User: The target is a ubiquitin-like domain-containing protein from Candidatus Kentron sp. TC, possibly a single domain of it.

Target sequence: MANEEIKVTLVVPPNDQHIEIELDNSFRPGEIINNLIQEDILPSIQEGYRLAIKGGNELMDRPISEQGVIVGSVLRVLPNTDAGAGLWLIFELFV

Starting nanobody: QVQLQESGGGLVQAGGSLRLSCAASGSISKDQEMGWYRQAPGKQRELLASISPDGATEYADSVKDRFTISRDNAKNTVYLQINSLKPEDTAVYYCNSDQESKVFGYVQYWGQGTQVTVSS

In silico complex, binder last:
């Protein structure tokens, strides 16, 4: 049986709020994020979110169990930015 | 979204007292159970006290004669009065809230913690 519930810690923006939850280890990052938004744990934002292992790599669109997420893992929820364009636009507005 | 912020920690001499505060914001409501934990270096986080929405309290045996949990629902704040402090009470103190979730079971929100240091 590949599916297991694992307890992990999420670090959630904007104040790095620590949240412990149980996840089905077959969840993909997008499913986790969508459920967090549906349950009003995260606000819905236009740019969306991504997950990363704290101190490690961003998680890809695959089950979290395939990417080194285990019991006790700490994951960061990070707001996305527009690819390059957002930084460039902000710089122009404030220069 | 729920945010918890502890305050009121600090350095205090043995026999002293502190009042810790946990301010809650976001969607935390007066209908959620709140608790206080502590974690000393190299030890597991331990539950000290909890308070239900209706004001019912529970305490760990190790602290029930010295610690008092209370809540002010109008301020969305939970307090821990910690009296007769001992050096053994030195730890980071954390506020916690549990929220039921259909997908994640219980979601446990944790504050950043406030350091209490008790000198002899």
């Amino acid at each position: 049986m590949a599916n297991e519930e694992i307890k992990v810690t999420l670090v959630v923006p904007p104040n790095d709020q620590h949240i412990e939850i149980e996840l089905d280890n077959s969840f993909r990052p997008g499913e986790i994020i969508n459920n967090l938004i549906q349950e009003d744990i995260l606000p819905s934002i236009q740019e969306g979110y991504r997950l990363a292992i704290k101190g490690g790599n961003e998680l890809m669109d695959r089950p979290i169990s395939e990417q080194g997420v285990i019991v006790g893992s700490v994951l960061r929820v990070l707001p996305n930015t527009d690819a390059g364009a957002g930084l460039w636009l902000i710089f122009e507005l404030f220069v | 979204q729920v945010q918890l912020q502890e305050s009121g920690g600090g350095l205090v001499q043995a026999g002293g007292s502190l009042r810790l505060s946990c301010a809650a914001s976001g969607s935390i409501s007066k209908d959620q159970e709140m608790g206080w934990y502590r974690q000393a270096p190299g030890k597991q986080r331990e539950l000290l006290a909890s308070i239900s929405p209706d004001g019912a309290t529970e305490y760990a045996d190790s602290v029930k004669d010295r610690f008092t949990i209370s809540r002010d629902n109008a301020k969305n704040t939970v307090y821990l009065q910690i009296n007769s402090l001992k050096p053994e009470d030195t730890a980071v103190y954390y506020c916690n809230s549990d929220q039921e979730s259909k997908v994640f079971g219980y979601v446990q929100y944790w504050g950043q913690g406030t350091q209490v240091t008790v000198s002899s």

Where does the nanobody sit?

Model: It lies along a target strand and a neighboring helix. Binder Gln108 and Trp110 pair backbones with target Glu20 and His18. From the binder's CDR3 loop, Phe104, Val107 and Tyr109 cover a patch including target Ile19, Ile21, Leu36 and Ile41. Numbering is sequential along each chain. All structures and binding effects here are computed predictions, not measurements.

User: What does Q99N+F104Y do in CDR3?

Model: It is predicted to weaken binding relative to the parent, the best design so far. Binder Tyr104 gains a hydrogen bond to target Ile32's backbone but loses phenylalanine's contact with Ile41, while position 99 gives up a marginal contact. The hydroxyl may suit this nonpolar patch poorly.

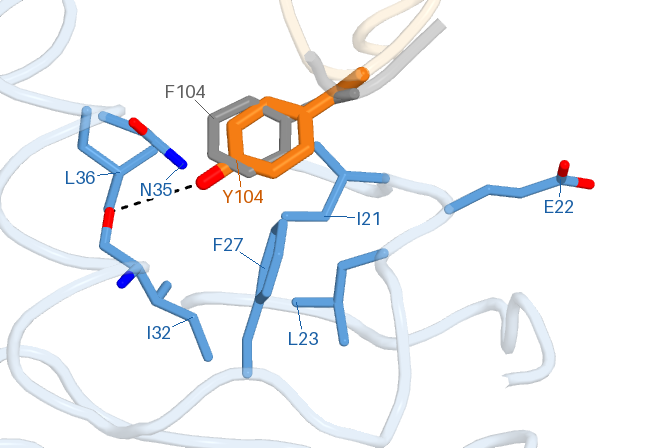
F104Y is shown near target Ile21, Ile32 and Leu36, with the old side chain gray, the new one orange and target residues blue. Here and below, any dashes link polar atoms that lie close in one sampled model; the text goes by what most predictions agree on, which may be fewer bonds.

User: And F104V+Q108M?

Model: Predicted binding weakens greatly, and no reliable pose emerges. Binder Phe104 normally spans target Ile21, Leu23, Asn35, Leu36 and Ile41. Valine may be too short in this parent, though Met108 could also contribute.

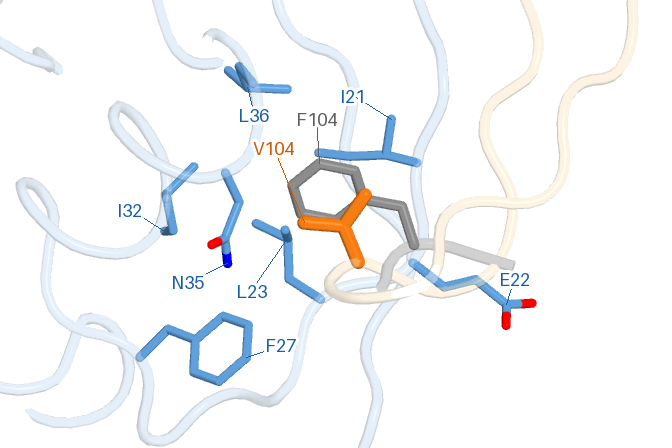
F104V is shown with target Ile21, Leu23 and Leu36.

User: What about two CDR3 glycines, S101G+V103G?

Model: They are predicted to weaken binding. The binder loses Ser101's hydrogen bond to target Glu39 and Val103's packing against target Phe27 and Asn35. Two glycines may also loosen the loop.

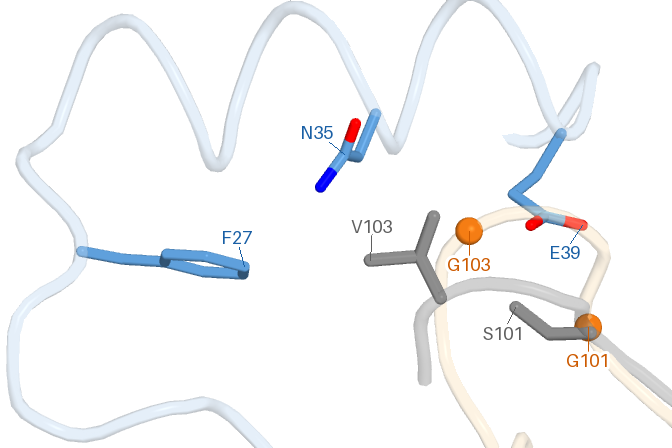
S101G+V103G is shown with target Phe27, Asn35 and Glu39.

User: How does V103L+Y109W fare?

Model: This pair is predicted to weaken binding. Binder Leu103 trades target Phe27 for packing against Gln38 and Glu39, and binder Trp109 adds target Ile41. These contacts do not explain the decline.

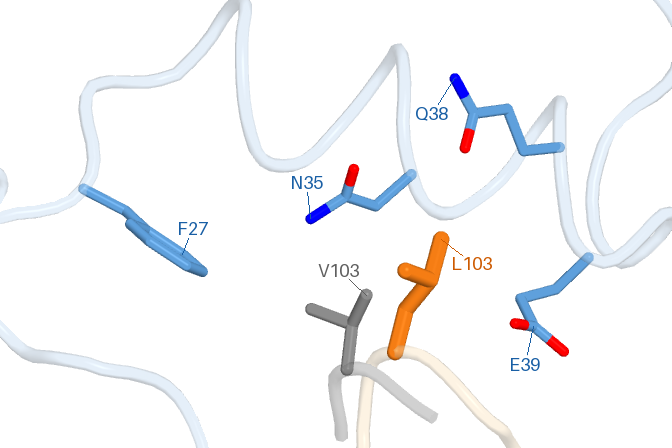
V103L is shown with target Phe27, Asn35, Gln38 and Glu39.

User: And S101T+F104I?

Model: The prediction is much weaker binding, with no dependable pose. Both new side chains branch near the backbone, which might disturb the loop where it meets the target helix.

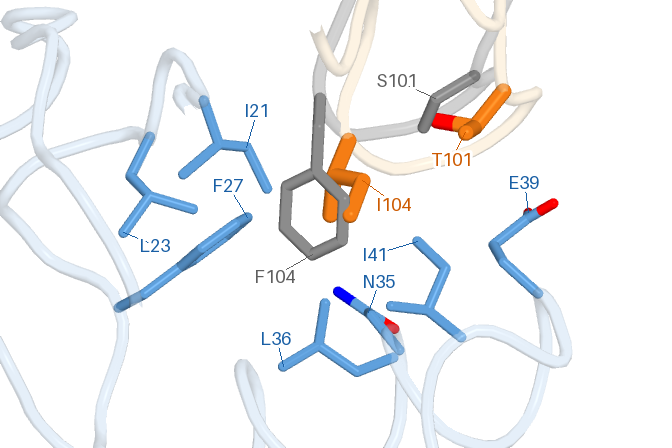
S101T+F104I is shown with target Ile21, Leu36 and Glu39.

User: What happens with S101R+V107P?

Model: Binding is predicted to weaken. Binder Arg101 reaches target Glu39's backbone and Ile41, but Pro107 keeps only target Ile21, where valine also covers Ile19 and Ile41. Proline may also strain the adjacent strand pairing.

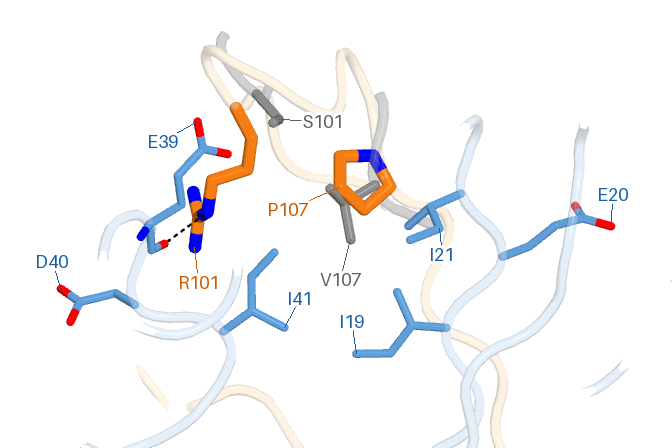
S101R+V107P is shown with target Ile19, Ile21, Glu39 and Ile41.

User: What about S27H+S101D, which includes CDR1?

Model: Predicted binding is about unchanged, so the parent stays. Binder His27 makes no lasting contact, and Asp101 replaces a hydrogen bond to target Glu39 with a nearby like charge. The contacts leave unclear why this is tolerated.

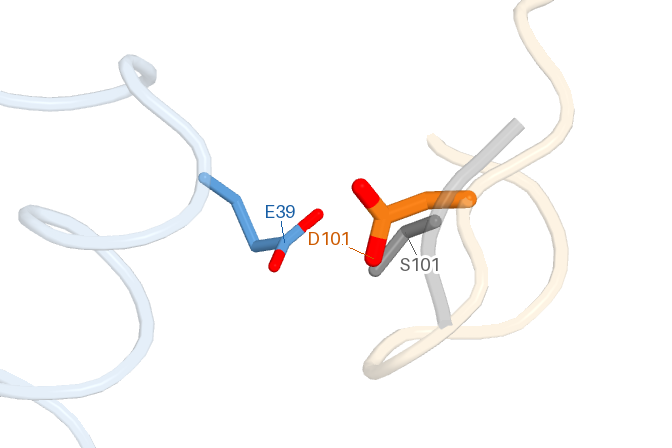
S101D is shown beside target Glu39.

User: And S101W+V103T?

Model: This round is predicted to weaken binding. Binder Trp101 spreads over the hydrophobic patch and Thr103 adds a hydrogen bond to target Glu39. However, binder Phe104 loses target Leu36 and Ile41, suggesting that tryptophan competes for surface already covered.

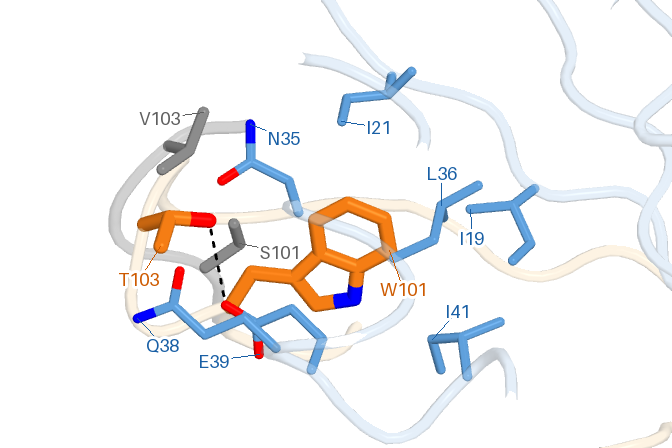
S101W+V103T is shown with target Ile19, Leu36, Glu39 and Ile41.

User: What does F104E+Y106R do?

Model: It is predicted to weaken binding sharply, leaving no trustworthy pose. Binder Tyr106 only grazes target Glu20 and Ile21, whereas Phe104 lies among hydrophobic residues. Burying a charge at 104 is a plausible cost, though neither change is isolated.

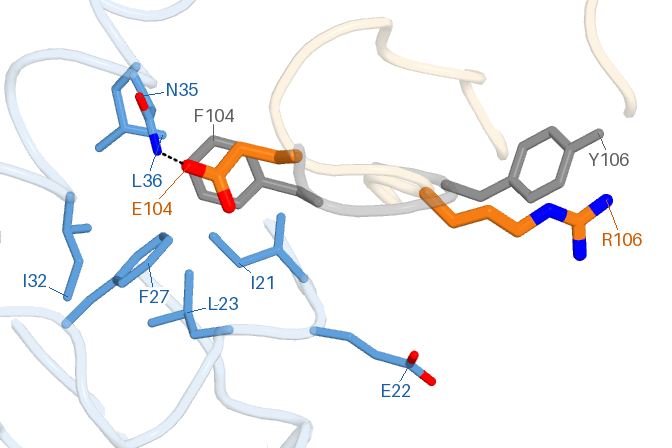
F104E+Y106R is shown with target Ile21, Glu22 and Leu36.

User: How about S101N+Y109M?

Model: Weaker binding is predicted. Binder Asn101 hydrogen-bonds to target Asn35 instead of Glu39, and Met109 exchanges target Gln17 for Ile41. Binder Val103 also loses its backbone bond to target Glu39, so the loop may sit less securely.

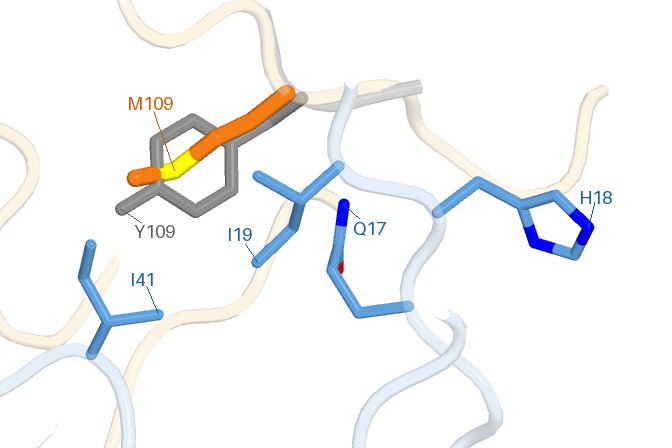
Y109M is shown with target Gln17, Ile19 and Ile41.

User: And T57I+S101G?

Model: This is predicted to strengthen binding and becomes the parent. Binder Ile57, in CDR2, makes no steady contact. Gly101 gives up serine's hydrogen bond, but binder Lys102 gains a backbone bond to target Glu39 and a salt bridge with Asp40. Glycine may let the loop resettle when Val103 is retained, although Ile57 could contribute indirectly.

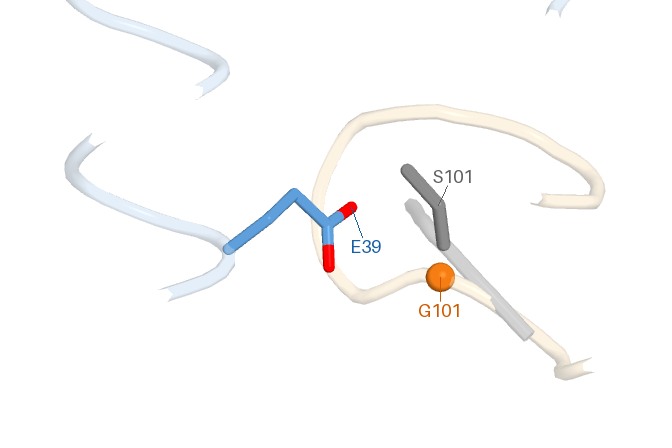
S101G is shown beside target Glu39.

User: What does V103L+Y109R do to that parent?

Model: It is predicted to weaken binding greatly, and the pose is uncertain. The parent's Tyr109 rests on target Gln17, Ile19 and Ile41, a largely nonpolar surface that probably accommodates arginine poorly. Leu103 may share the cost.

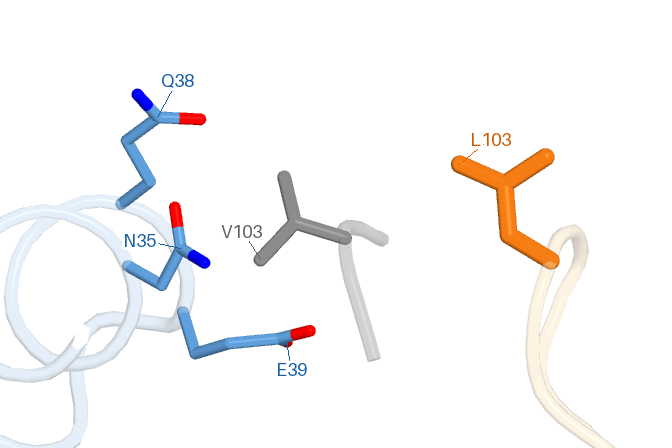
V103L, overlaid on the earlier design's pose, is shown with target Asn35, Gln38 and Glu39.

User: And Q99R+Q108R?

Model: The pair is predicted to strengthen binding and is carried forward. Binder Arg99 forms a salt bridge with target Glu39, where glutamine has no stable contact. Binder Arg108 keeps its backbone pairing with target Glu20 and adds a salt bridge to it. These attractions plausibly outweigh repulsion from nearby target Lys7.

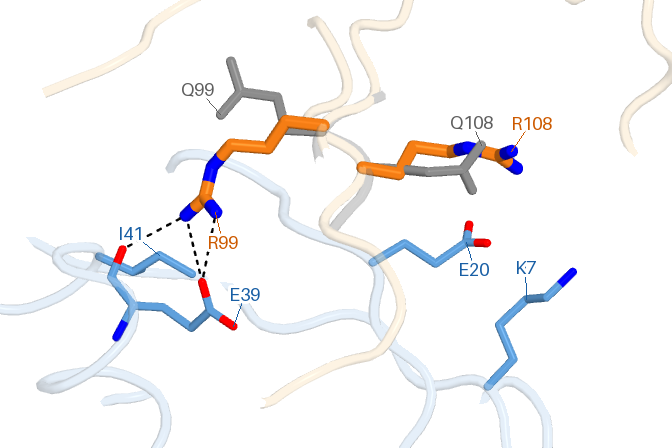
Q99R+Q108R is shown with target Lys7, Glu20 and Glu39.

User: What about F104V+Y106W?

Model: Predicted binding holds roughly level, and the parent stays. Binder Val104 loses the ring's contacts with target Ile21, Asn35 and Leu36, while binder Gly105 and Trp106 gain backbone pairing with target Glu22. That pairing may offset the lost packing.

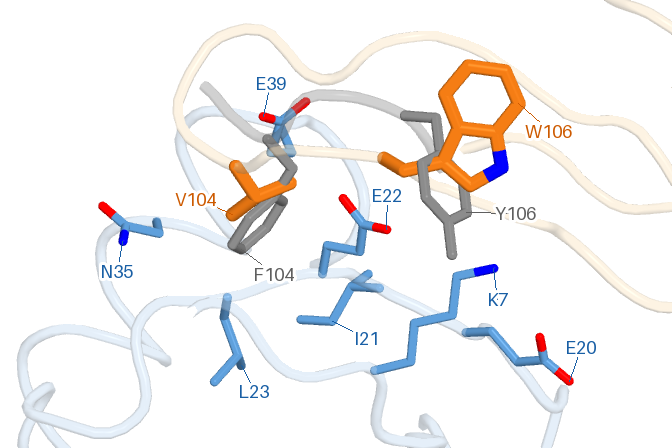
F104V+Y106W is shown with target Ile21, Glu22 and Asn35.

User: And R99G+Y106W?

Model: Binding is predicted to strengthen, making this the parent. Binder Gly99 forfeits the salt bridge to target Glu39. Binder Trp106 replaces tyrosine's hydrogen bond to target Glu20 with packing across Lys7, Glu20, Ile21 and Glu22, plus backbone pairing with Glu22. The broader ring may suit this strand, though glycine could also help.

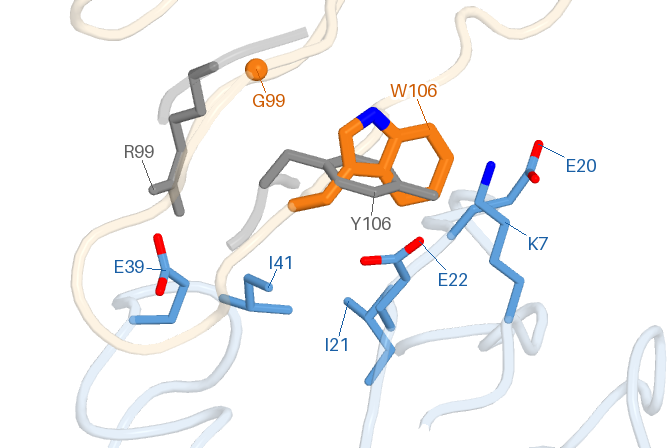
R99G+Y106W is shown with target Lys7, Glu20, Glu22 and Glu39.

User: How does V103L+Y109N fare?

Model: It is predicted to weaken binding substantially. Binder Leu103 retains valine's contacts, but Asn109 merely brushes the strand, where tyrosine covers target Ile19 and Ile41. Losing that cover is the likelier cause.

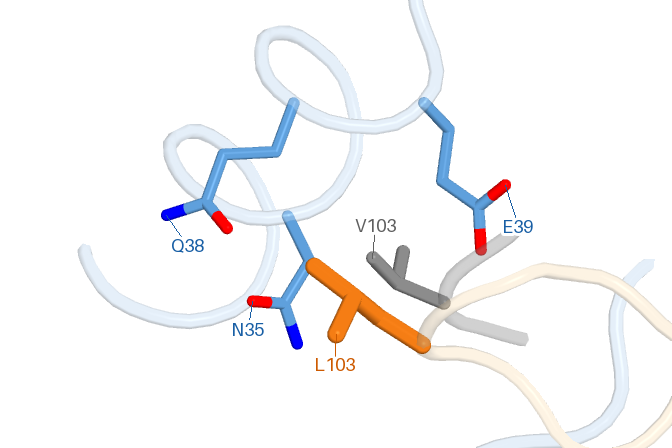
V103L is shown with target Asn35, Gln38 and Glu39.

User: And G101S+Y109F?

Model: Much weaker binding is predicted. Binder Ser101 regains its hydrogen bond to target Glu39, but binder Lys102 and Val103 lose packing there. Binder Phe109 still covers target Ile19 and Ile41. A shifted loop or the missing hydroxyl may matter, but the contacts hardly explain so large a drop.

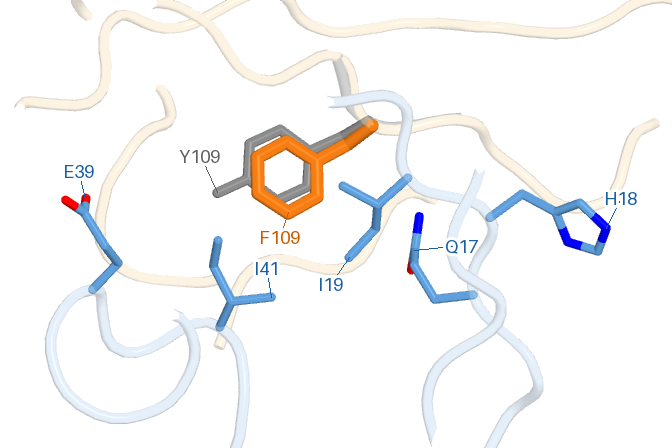
Y109F is shown with target Ile19, Glu39 and Ile41.

User: Which design is best overall?

Model: The one carrying T57I+Q99G+S101G+Y106W+Q108R. It is predicted to bind far more strongly than the start, with a confidently modelled interface.

Its sequence: QVQLQESGGGLVQAGGSLRLSCAASGSISKDQEMGWYRQAPGKQRELLASISPDGAIEYADSVKDRFTISRDNAKNTVYLQINSLKPEDTAVYYCNSDGEGKVFGWVRYWGQGTQVTVSS

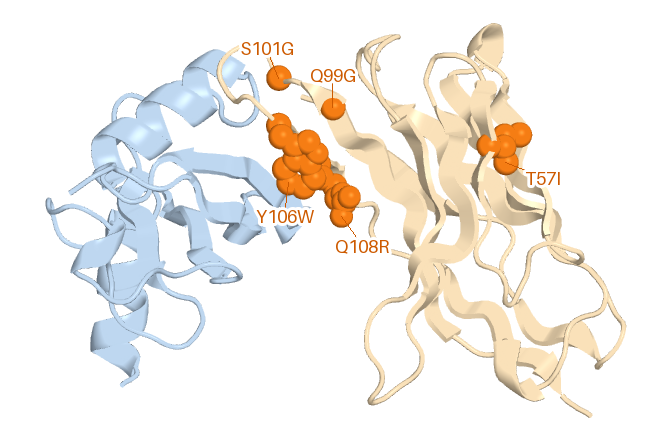
The final complex is shown with the target pale blue, the binder pale orange and side chains differing from the start as orange spheres.

User: What does this target want from a binder?

Model: The predictions favor a binder that pairs with the target strand while covering the hydrophobic patch beside it. Binder Trp106, Arg108 and framework Trp110 pair backbones with target Glu22, Glu20 and His18. A broad aromatic appears to suit position 106, and a positive charge 108.

On the patch, they favor binder Phe104 against target Ile21 and Leu36, a small hydrophobic side chain like valine at 107, and binder Tyr109 over target Ile19 and Ile41. Near the helix end, they favor glycine at binder position 101, with Lys102 reaching target Asp40 and Val103 resting against the helix.

They disfavor bulk at 101, proline at 107 and removing the ring at 104, which is tolerated only alongside Trp106 in a later parent. Every variant replacing binder Val103 or Tyr109 is predicted to bind more weakly. Because the changes come in pairs, these preferences for single positions remain inferences.